Mutating a nanobody against a translation elongation factor-like protein

The target is a translation elongation factor-like protein from the Terrabacteria group, possibly a single domain of it: MTEFQVQGIKVGNVEEFRWRFMDALIRLDMSLRVGDKVQIVGPDTDFRQTIRQIRVYHEKVKRGKPGQRVWVPVEEHVRPGDAVVVISRPEEGPRQRLGSA

The starting nanobody, numbered sequentially along its chain: QVQLAESGGGLVQAGGSLRLSCAASGRTSDIKFMGWFRQAPGKERDFVAGISIRKGRKYYADSVKGRFTITRDNYKNTLYLQMDSLKPEDTAVYYCKGIIYDEDGDDFEDVWGQGTLVTVSS

The two are predicted to dock like this:
């Protein structure tokens, strides 16, 4: 029996996996960004990774947009239909407030 | 650069066993995935078995589950494929493959060995 612990926002589903490149084609319903920590889940799939690269066609982008299909390197095998869930996202923006002294 | 060298192929009767080895050399710390593929005459190279380096998870094509076992010796950078209960349809050239993820501008580099022939006679 497989238990799924999913906390976050589902952003898409895997459509294809390529053994040659160890990457997944993901159809996005919501934005996916470089730096997102995701959980990829399905009947035989359950693991977490940080998104280090997103490609639209052959171009690296920092953000995959709703409606796009994106190639994403994955650390484990994934299957068509597996859900991609963002479980944490770094704050966008370069300026970190340094308040403690 | 990474080089891969396969060994262990040969002729075996159906029901027999063989053990394939793939020694990796060069910049092996960049490898994120290693696997075995096979190509029968007139066919595409098909996935057989693989192992992810970070988690060590093992993956098998449905046609070999329960008969083949993939292992990796992390210290020797050598990938193994134990093939048991061999069938004539397992006859193929078996290739070792490594996948190197390059974060500087190239998506990936793949490296193939030269192949080792496995012939399973009926």
């Amino acid at each position: 029996m497989t238990e799924f612990q999913v906390q976050g926002i589902k952003v898409g589903n895997v459509e294809e996996f390529r053994w040659r490149f160890m990457d997944a084609l993901i159809r996005l319903d919501m934005s996916l960004r470089v730096g997102d920590k995701v959980q990829i889940v399905g009947p035989d799939t359950d693991f977490r990774q940080t998104i280090r690269q997103i490609r639209v066609y052959h171009e690296k982008v920092k953000r995959g947009k709703p409606g796009q299909r994106v190639w994403v390197p994955v650390e484990e095998h994934v299957r068509p239909g597996d859900a991609v869930v963002v479980i944490s996202r770094p704050e966008e923006g370069p300026r970190q407030r340094l308040g403690s002294a | 650069q990474v080089q891969l060298a396969e060994s262990g192929g040969g002729l075996v009767q159906a029901g027999g066993s063989l053990r394939l080895s793939c020694a990796a050399s060069g910049r092996t710390s960049d490898i994120k995935f290693m696997g075995w593929f096979r190509q029968a005459p007139g066919k595409e190279r098909d996935f057989v078995a693989g192992i992810s380096i970070r988690k060590g998870r093992k993956y098998y094509a449905d046609s070999v589950k329960g008969r083949f076992t993939i292992t990796r010796d992390n210290y020797k950078n050598t990938l193994y494929l134990q093939m048991d209960s061999l069938k004539p349809e397992d006859t193929a050239v078996y290739y070792c493959k490594g996948i190197i993820y390059d974060e500087d501008g190239d998506d990936f580099e793949d490296v193939w060995g030269q192949g080792t022939l496995v012939t399973v006679s009926s």

All structures and binding effects here are predicted by computation, and none is an experimental measurement.

What happens when I99->F puts an aromatic ring into the nanobody's CDR3? Predicted affinity increases greatly. The isoleucine touches only the target's M22, whereas the phenylalanine lies against R20, F21 and M22. A broad, flat side chain probably covers this patch more fully than a smaller, branched one. This mutant becomes the running best.

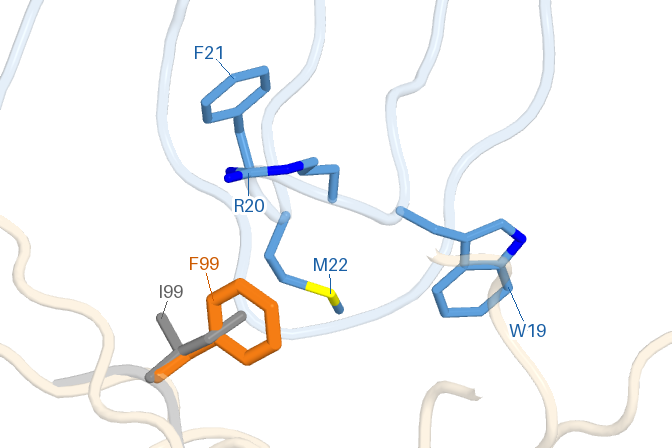
I99->F beside target W19, R20, F21 and M22, with the old binder laid onto the new pose and the old side chain gray, the new one orange and the target's residues blue. Only one of the repeated predictions is pictured each time, with dashes for its possible hydrogen bonds; the discussion ignores those that don't recur across predictions.

How does the running best respond to Y101->H and F108->K, both in CDR3? There is a large decrease in predicted affinity. Y101 rests against the target's R52 and hydrogen-bonds to its E75, but histidine meets only P73. Lysine gives up F108's contact with P73 and finds no lasting partner. The nanobody shifts, and although its D106 gains a hydrogen bond to target Q53, its Y59 loses one to E76 and its F99 leaves F21. Either mutation could be responsible, and neither is kept.

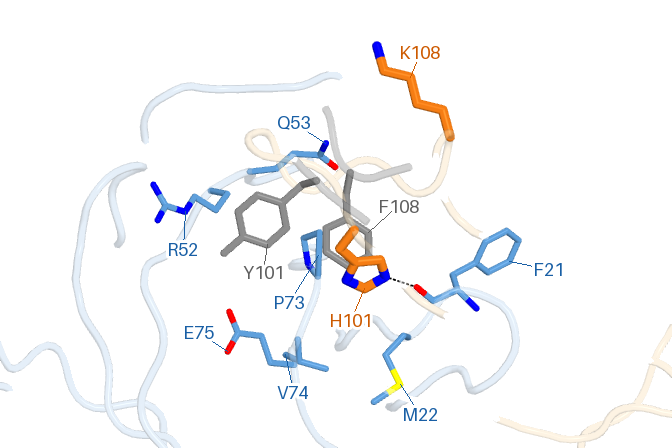
Y101->H and F108->K near target R52, P73 and E75.

What about four CDR3 mutations together, F99->Q, D106->Q, D107->E and F108->S? Predicted affinity decreases sharply, and the mutant cannot be placed reliably on the target. In the running best, F99 covers target R20 to M22, F108 touches P73, and D106 and D107 form salt bridges with target K62 and K60. Losing two rings and a charge at once plausibly strips too much from the loop, so we keep the running best.

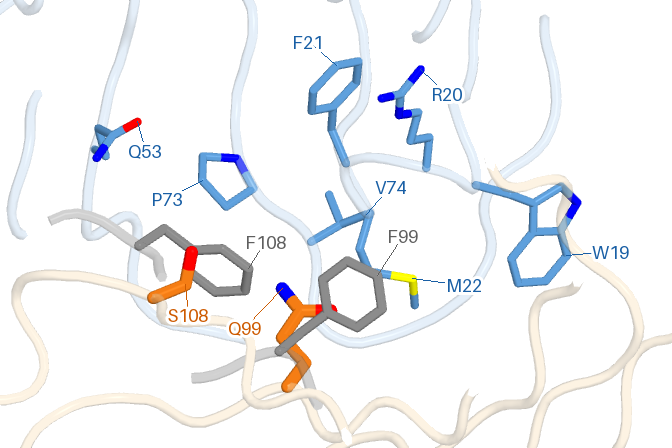
F99->Q and F108->S near target F21, M22 and P73.

What does Y101->F do, removing a single hydroxyl from CDR3? It decreases predicted affinity. The ring still lies against the target's R52, but the hydrogen bond to E75 is gone. With so little else changed, the hydroxyl appears useful at this polar part of the target, and the tyrosine stays.

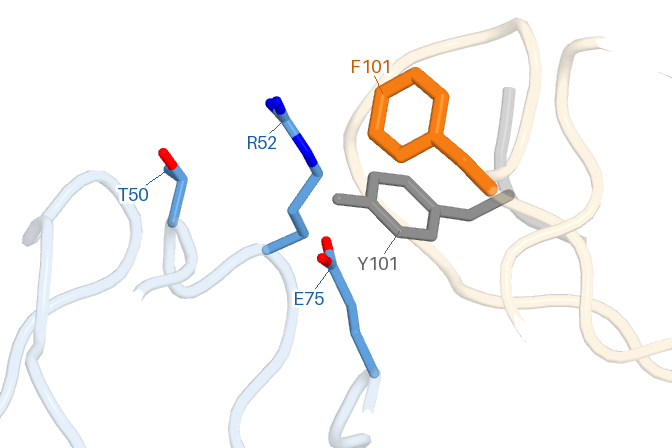
Y101->F beside target T50, R52 and E75.

Suppose D107->L trades a CDR3 charge for a hydrophobic side chain: what follows? Predicted affinity decreases. The salt bridge to the target's K60 gives way to a contact with its F21, and the nanobody moves. Its Y101 gains P73 and its D106 gains Q53, while K32 in CDR1 and R54 and K55 in CDR2 lose contacts with target E75, R48 and E76, respectively. The new contacts seem not to repay these losses, and D107 is retained.

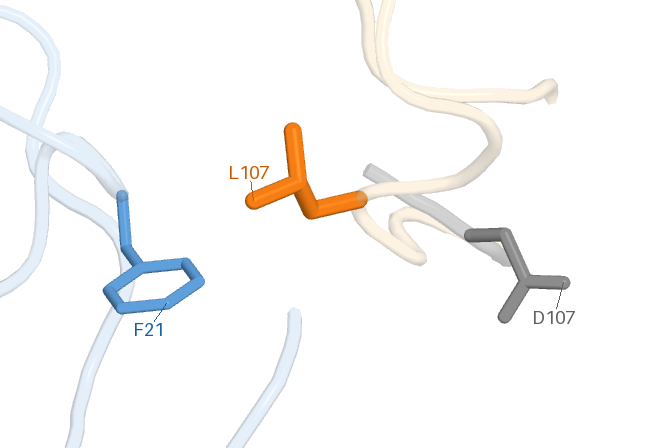
D107->L beside target F21, with the old binder laid onto the new pose.

Turning to CDR2, what is the effect of S52->K? Predicted affinity decreases steeply, with no dependable binding arrangement emerging. The serine hydrogen-bonds to the target's E76, so a positive charge might look like a natural partner. But lysine is much longer, and a likely explanation is that it has no room this close to the target. The mutation is dropped.

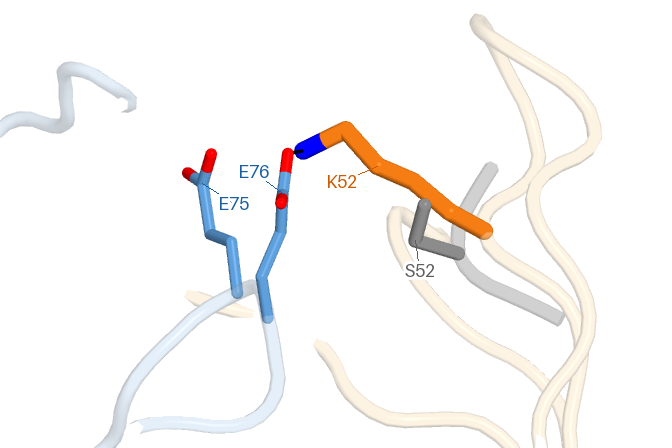
S52->K near target E75 and E76.

How does the pair K55->S in CDR2 and D110->N in CDR3 fare? Predicted affinity increases. The lysine leans on the target's E76 and hydrogen-bonds to the backbone of D46, while the serine bonds directly to E76. D110 only grazes target R20, but asparagine, whose amide can donate a hydrogen bond, binds the backbone of F21. The nanobody's K97 also gains a bond to the W19 backbone, though F99 loses touch with F21. We cannot divide the credit, and both mutations enter the running best.

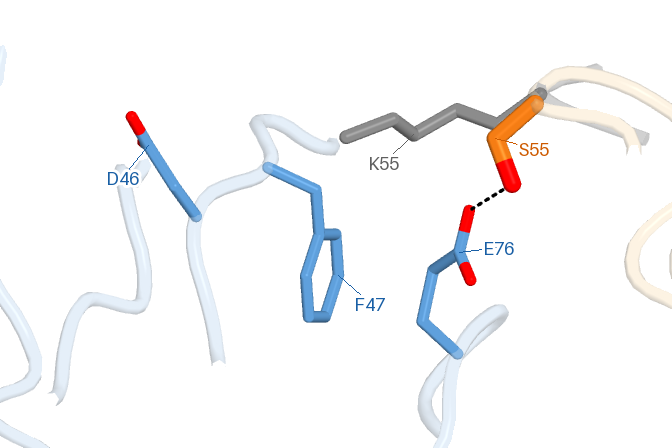
K55->S beside target D46, F47 and E76.

What comes of E109->F in CDR3? Predicted affinity is essentially unchanged. Neither the glutamate nor the phenylalanine makes a persistent contact with the target, and a ring presumably adds little without a surface to lie against. The running best keeps E109.

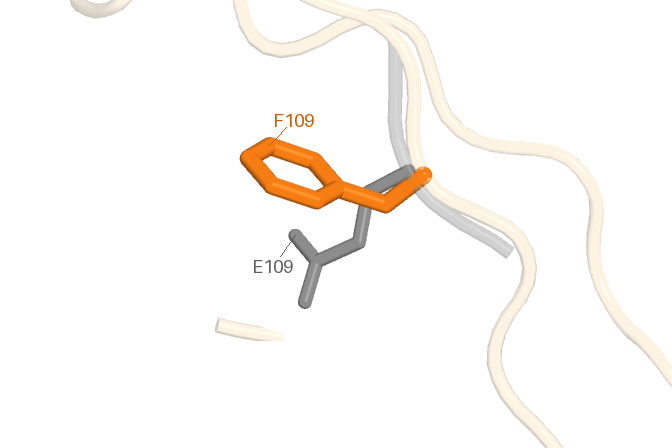
E109->F, with no target residue close enough to be drawn.

What if S52->R and Y59->I in CDR2 are combined with E103->D and D107->I in CDR3? The decrease in predicted affinity is large, and the mutant's position on the target is uncertain. In the running best, S52 and Y59 both hydrogen-bond to target E76, Y59 also touches W19 and H77, and D107 engages Q53 and K60. Only E103 has no regular partner. Arginine may crowd position 52 as lysine seemed to, but several changes could do the damage. All four are discarded.

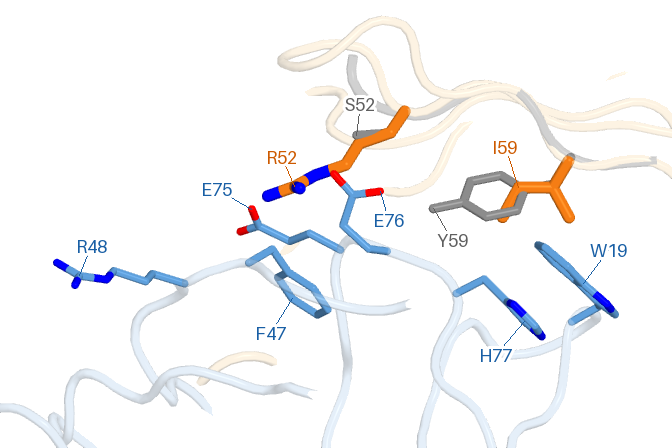
Y59->I and S52->R near target W19, E76 and H77, with the mutant laid onto the earlier design's pose.

Does D107->E, which lengthens a CDR3 side chain by one carbon, make a difference? Predicted affinity stays about level. Glutamate keeps the salt bridge to the target's K60 but lacks the aspartate's hydrogen bond to Q53. Set beside the leucine mutant, this suggests that the charge matters more than the exact length. The running best is unchanged.

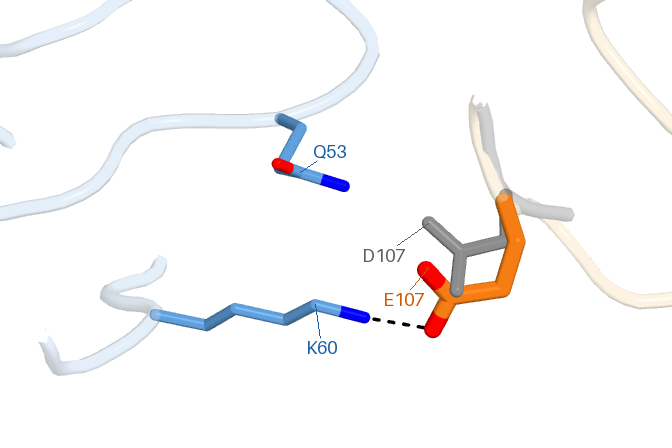
D107->E beside target Q53 and K60.

Where do S52->N and R54->N in CDR2, with K97->R and Y101->N in CDR3, take us? They bring a steep decrease in predicted affinity. N52 hydrogen-bonds to the target's E76 and the backbone of E75, and R97 preserves the lysine's bonds to the W19 and R20 backbone. N54, however, loses both the salt bridge to E75 and a bond to the R48 backbone, and N101 swaps contact with target R52 for a bond to E75. The nanobody's K32 and S55 also let go of E75 and E76. The new bonds apparently cannot offset all this, and the mutant is set aside.

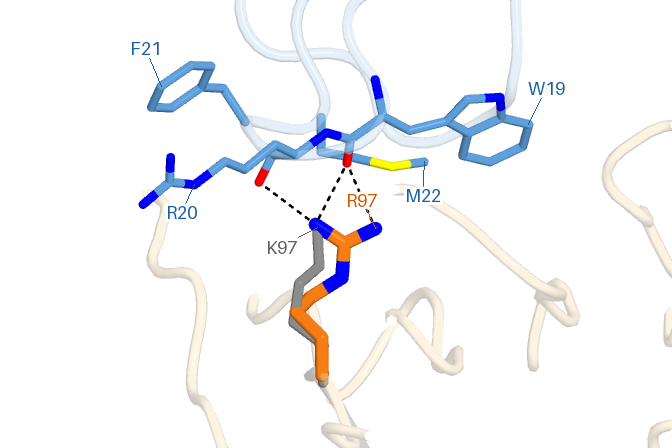
K97->R beside target W19, R20, F21 and M22.

What happens when two tyrosines change, Y59->M in CDR2 and Y101->F in CDR3? Predicted affinity decreases. Methionine keeps Y59's contact with the target's H77 but loses W19 and the hydrogen bond to E76, while F101 still meets target R52. The nanobody's R57 gains a salt bridge to E76 and its F99 reaches P73, but framework F37 loses R20. Since Y101->F was unfavorable alone in an earlier design, the cost of Y59->M is unclear. Both tyrosines stay.

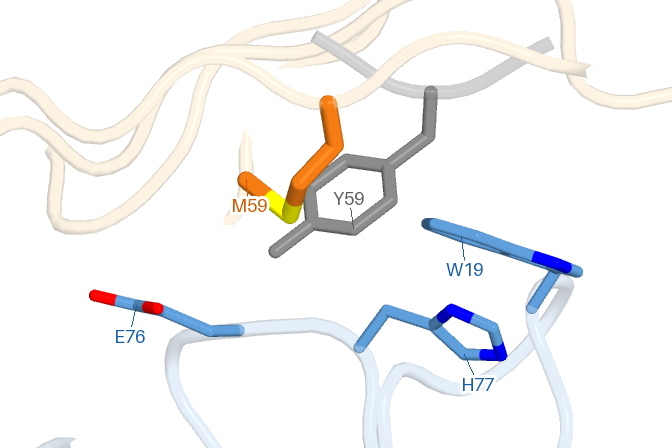
Y59->M beside target W19, E76 and H77.

How about mutating all three loops, with F33->Y, R54->G, S55->A and D107->L? Predicted affinity decreases greatly, and no trustworthy model of the complex results. In the running best, F33 in CDR1 sits against target W19 and M22, where a hydroxyl may be awkward. The other three mutations remove side chains that bond to target E75, E76 and K60, among others. Those combined losses could suffice, so we learn little about tyrosine at 33. Nothing is carried forward.

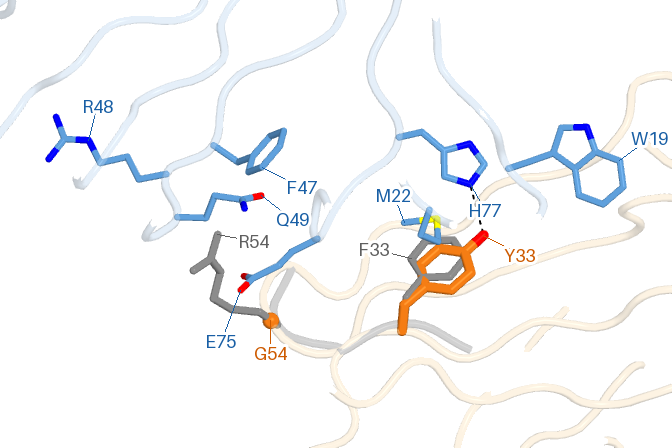
F33->Y and R54->G near target W19, M22, R48 and E75.

What do two charge-preserving mutations do, R57->K in CDR2 and E103->D in CDR3? They decrease predicted affinity. Lysine makes the same hydrogen bond as arginine to the backbone of the target's D44, and neither acid at 103 holds on to the target. The contacts do not explain this result, and the pair is not adopted.

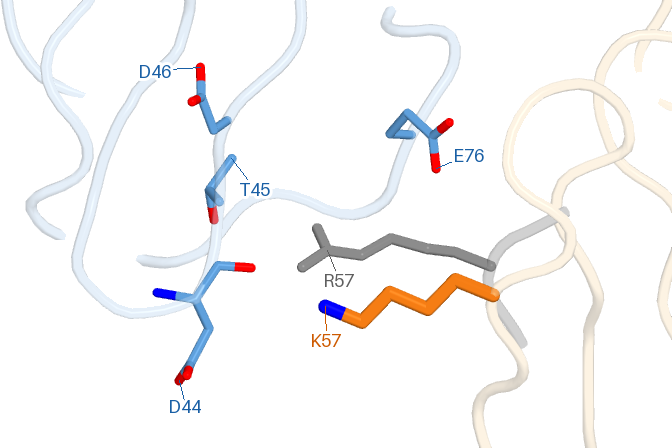
R57->K beside target D44, T45, D46 and E76.

What is the outcome of K32->H in CDR1 together with F99->V, Y101->D and F108->S in CDR3? Predicted affinity shows a large decrease. H32 still touches the target's E75, and V99 still touches M22. But D101 abandons target R52 and puts a negative charge near E75, and S108 just brushes P73 where phenylalanine covers R52, Q53 and P73. Repulsion and lost surface contact probably both contribute, and the running best stands.

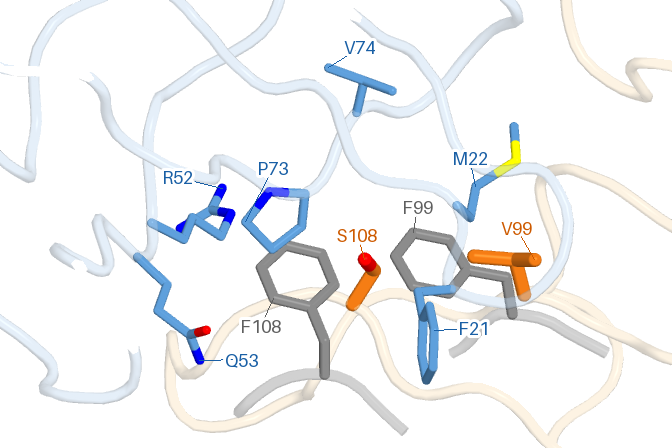
F99->V and F108->S near target M22, R52, Q53 and P73.

And what of K32->R in CDR1, S52->A and R57->K in CDR2, and F108->W in CDR3? Predicted affinity increases. R32 adds a salt bridge to the lysine's existing contact with target E75. A52 nestles against E76 without the serine's hydrogen bond, and K57 keeps the bond to the D44 backbone. W108 leaves target R52 and Q53 to span P73 and E75, and the nanobody's F99 gains P73 too. The salt bridge and broader ring are plausible contributors, but neither is tested alone. All four join the running best, including R57->K, earlier part of an unfavorable pair.

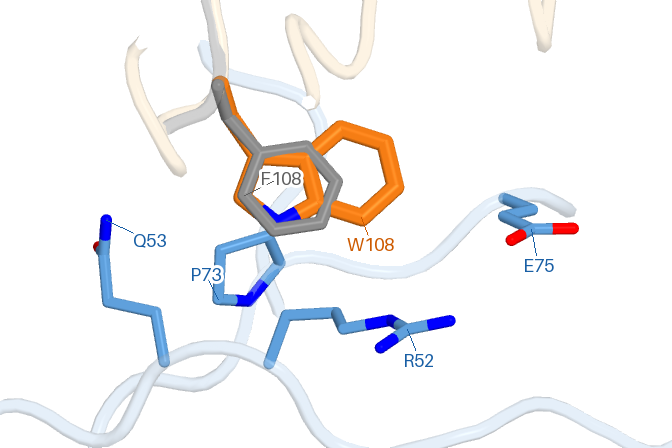
F108->W beside target R52, Q53, P73 and E75.

What follows from F33->M in CDR1 with K57->N in CDR2? Predicted affinity decreases markedly. Methionine touches the same target residues as the ring, W19 and M22. Asparagine trades the bond to the D44 backbone for one to E76, and the nanobody's F99 loses P73. A flexible chain may fill the space less well than a ring, or the positive charge at 57 may matter near these acidic target residues. Neither mutation is kept.

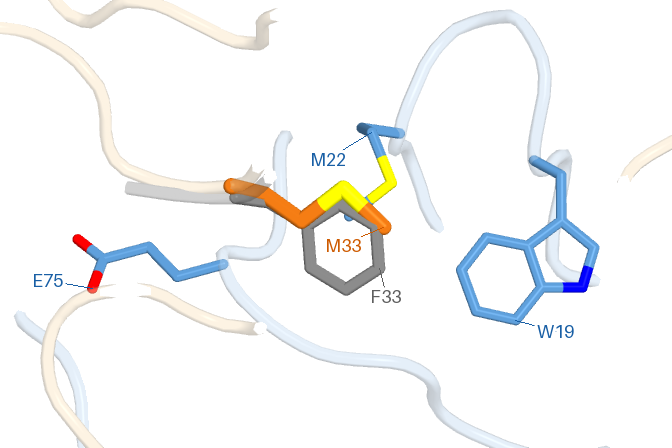
F33->M beside target W19, M22 and E75.

What does F99->L do in CDR3? Here predicted affinity decreases. Phenylalanine bridges the target's M22 and P73, whereas leucine reaches only M22, as isoleucine and valine did. Hydrophobic character alone seems insufficient without the ring's reach, so F99 remains.

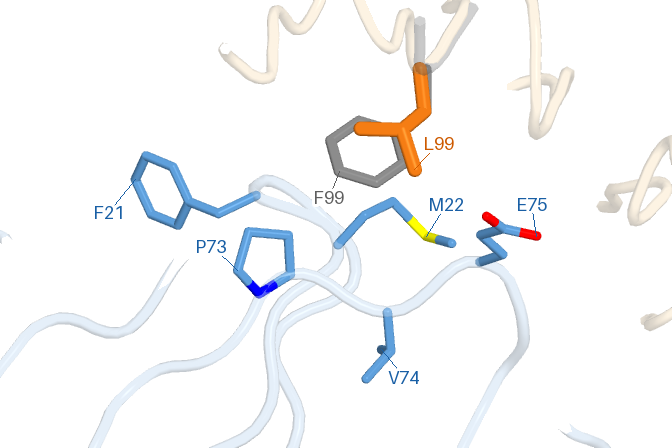
F99->L beside target F21, M22 and P73.

How does A52->H in CDR2 compare with the running best? Its predicted affinity decreases. Histidine keeps the contact with target E76, adds H77, and hydrogen-bonds to the backbone of E75 and H77. The nanobody's K97 also gains M22, and its Y101 and D106 bond to target R52. Yet Y59 loses its hydrogen bond to E76 and F99 loses P73. The bulkier side chain may disturb contacts worth more than those it creates, and alanine stays.

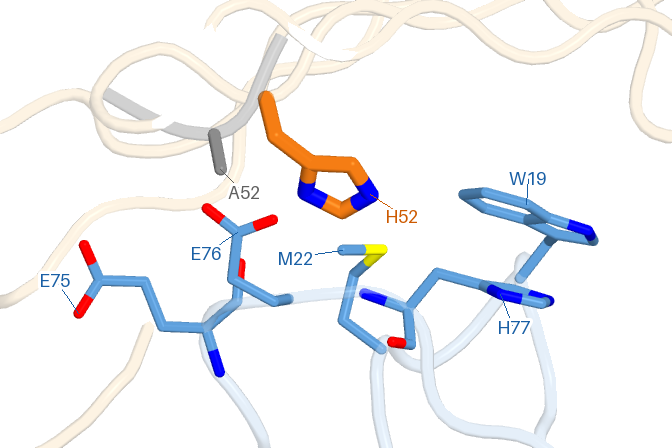
A52->H beside target E75, E76 and H77.

The best design overall therefore carries K32->R, S52->A, K55->S, R57->K, I99->F, F108->W and D110->N. Its predicted affinity is greatly increased over the start, and its interface is modelled with confidence.

Its sequence is: QVQLAESGGGLVQAGGSLRLSCAASGRTSDIRFMGWFRQAPGKERDFVAGIAIRSGKKYYADSVKGRFTITRDNYKNTLYLQMDSLKPEDTAVYYCKGFIYDEDGDDWENVWGQGTLVTVSS

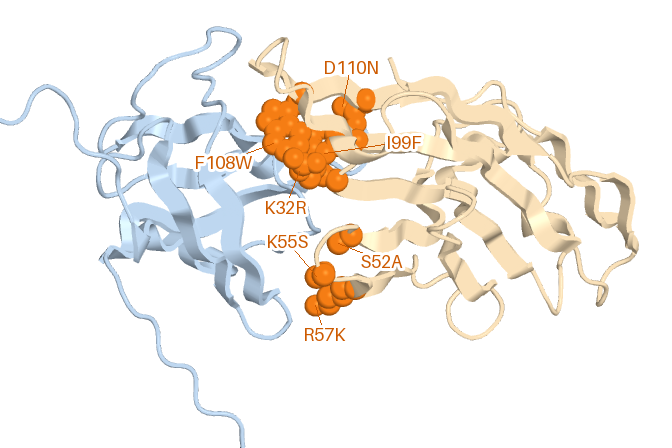
The whole final complex, with the target pale blue, the binder pale orange and the side chains that differ from the start as orange spheres.

What, then, does this target want from a binder? The predictions favor aromatic cover for its W19, M22 and P73. The nanobody's F33, F37, F47 and Y59 gather around W19, F33 and F99 meet M22, and F99 and W108 meet P73. The evidence is clearest at 99, where phenylalanine outperforms both isoleucine and leucine. Tyrosine is preferred to phenylalanine at 101, against target R52, although its hydrogen bond to E75 is absent from the final model.

Around these rings, the predictions favor complementary charges and hydrogen bonds. The nanobody's R32 and R54 pair with target E75, and its S55 and Y59 bond to E76. Its K57 reaches the backbone of D44, while K97 and N110 hold the backbone from W19 to F21. Position 107 suits either acid, facing target K60. Several of these preferences rest on combined mutations or unchanged residues and are correspondingly less certain.

The predictions favor keeping position 52 small, with serine or alanine, and avoiding long or bulky side chains there. They also argue against shrinking the interface rings, placing an acid beside target E75, or giving up the salt bridge to K60 for a hydrophobic contact. A new contact seems worth having only when the established ones around it largely survive.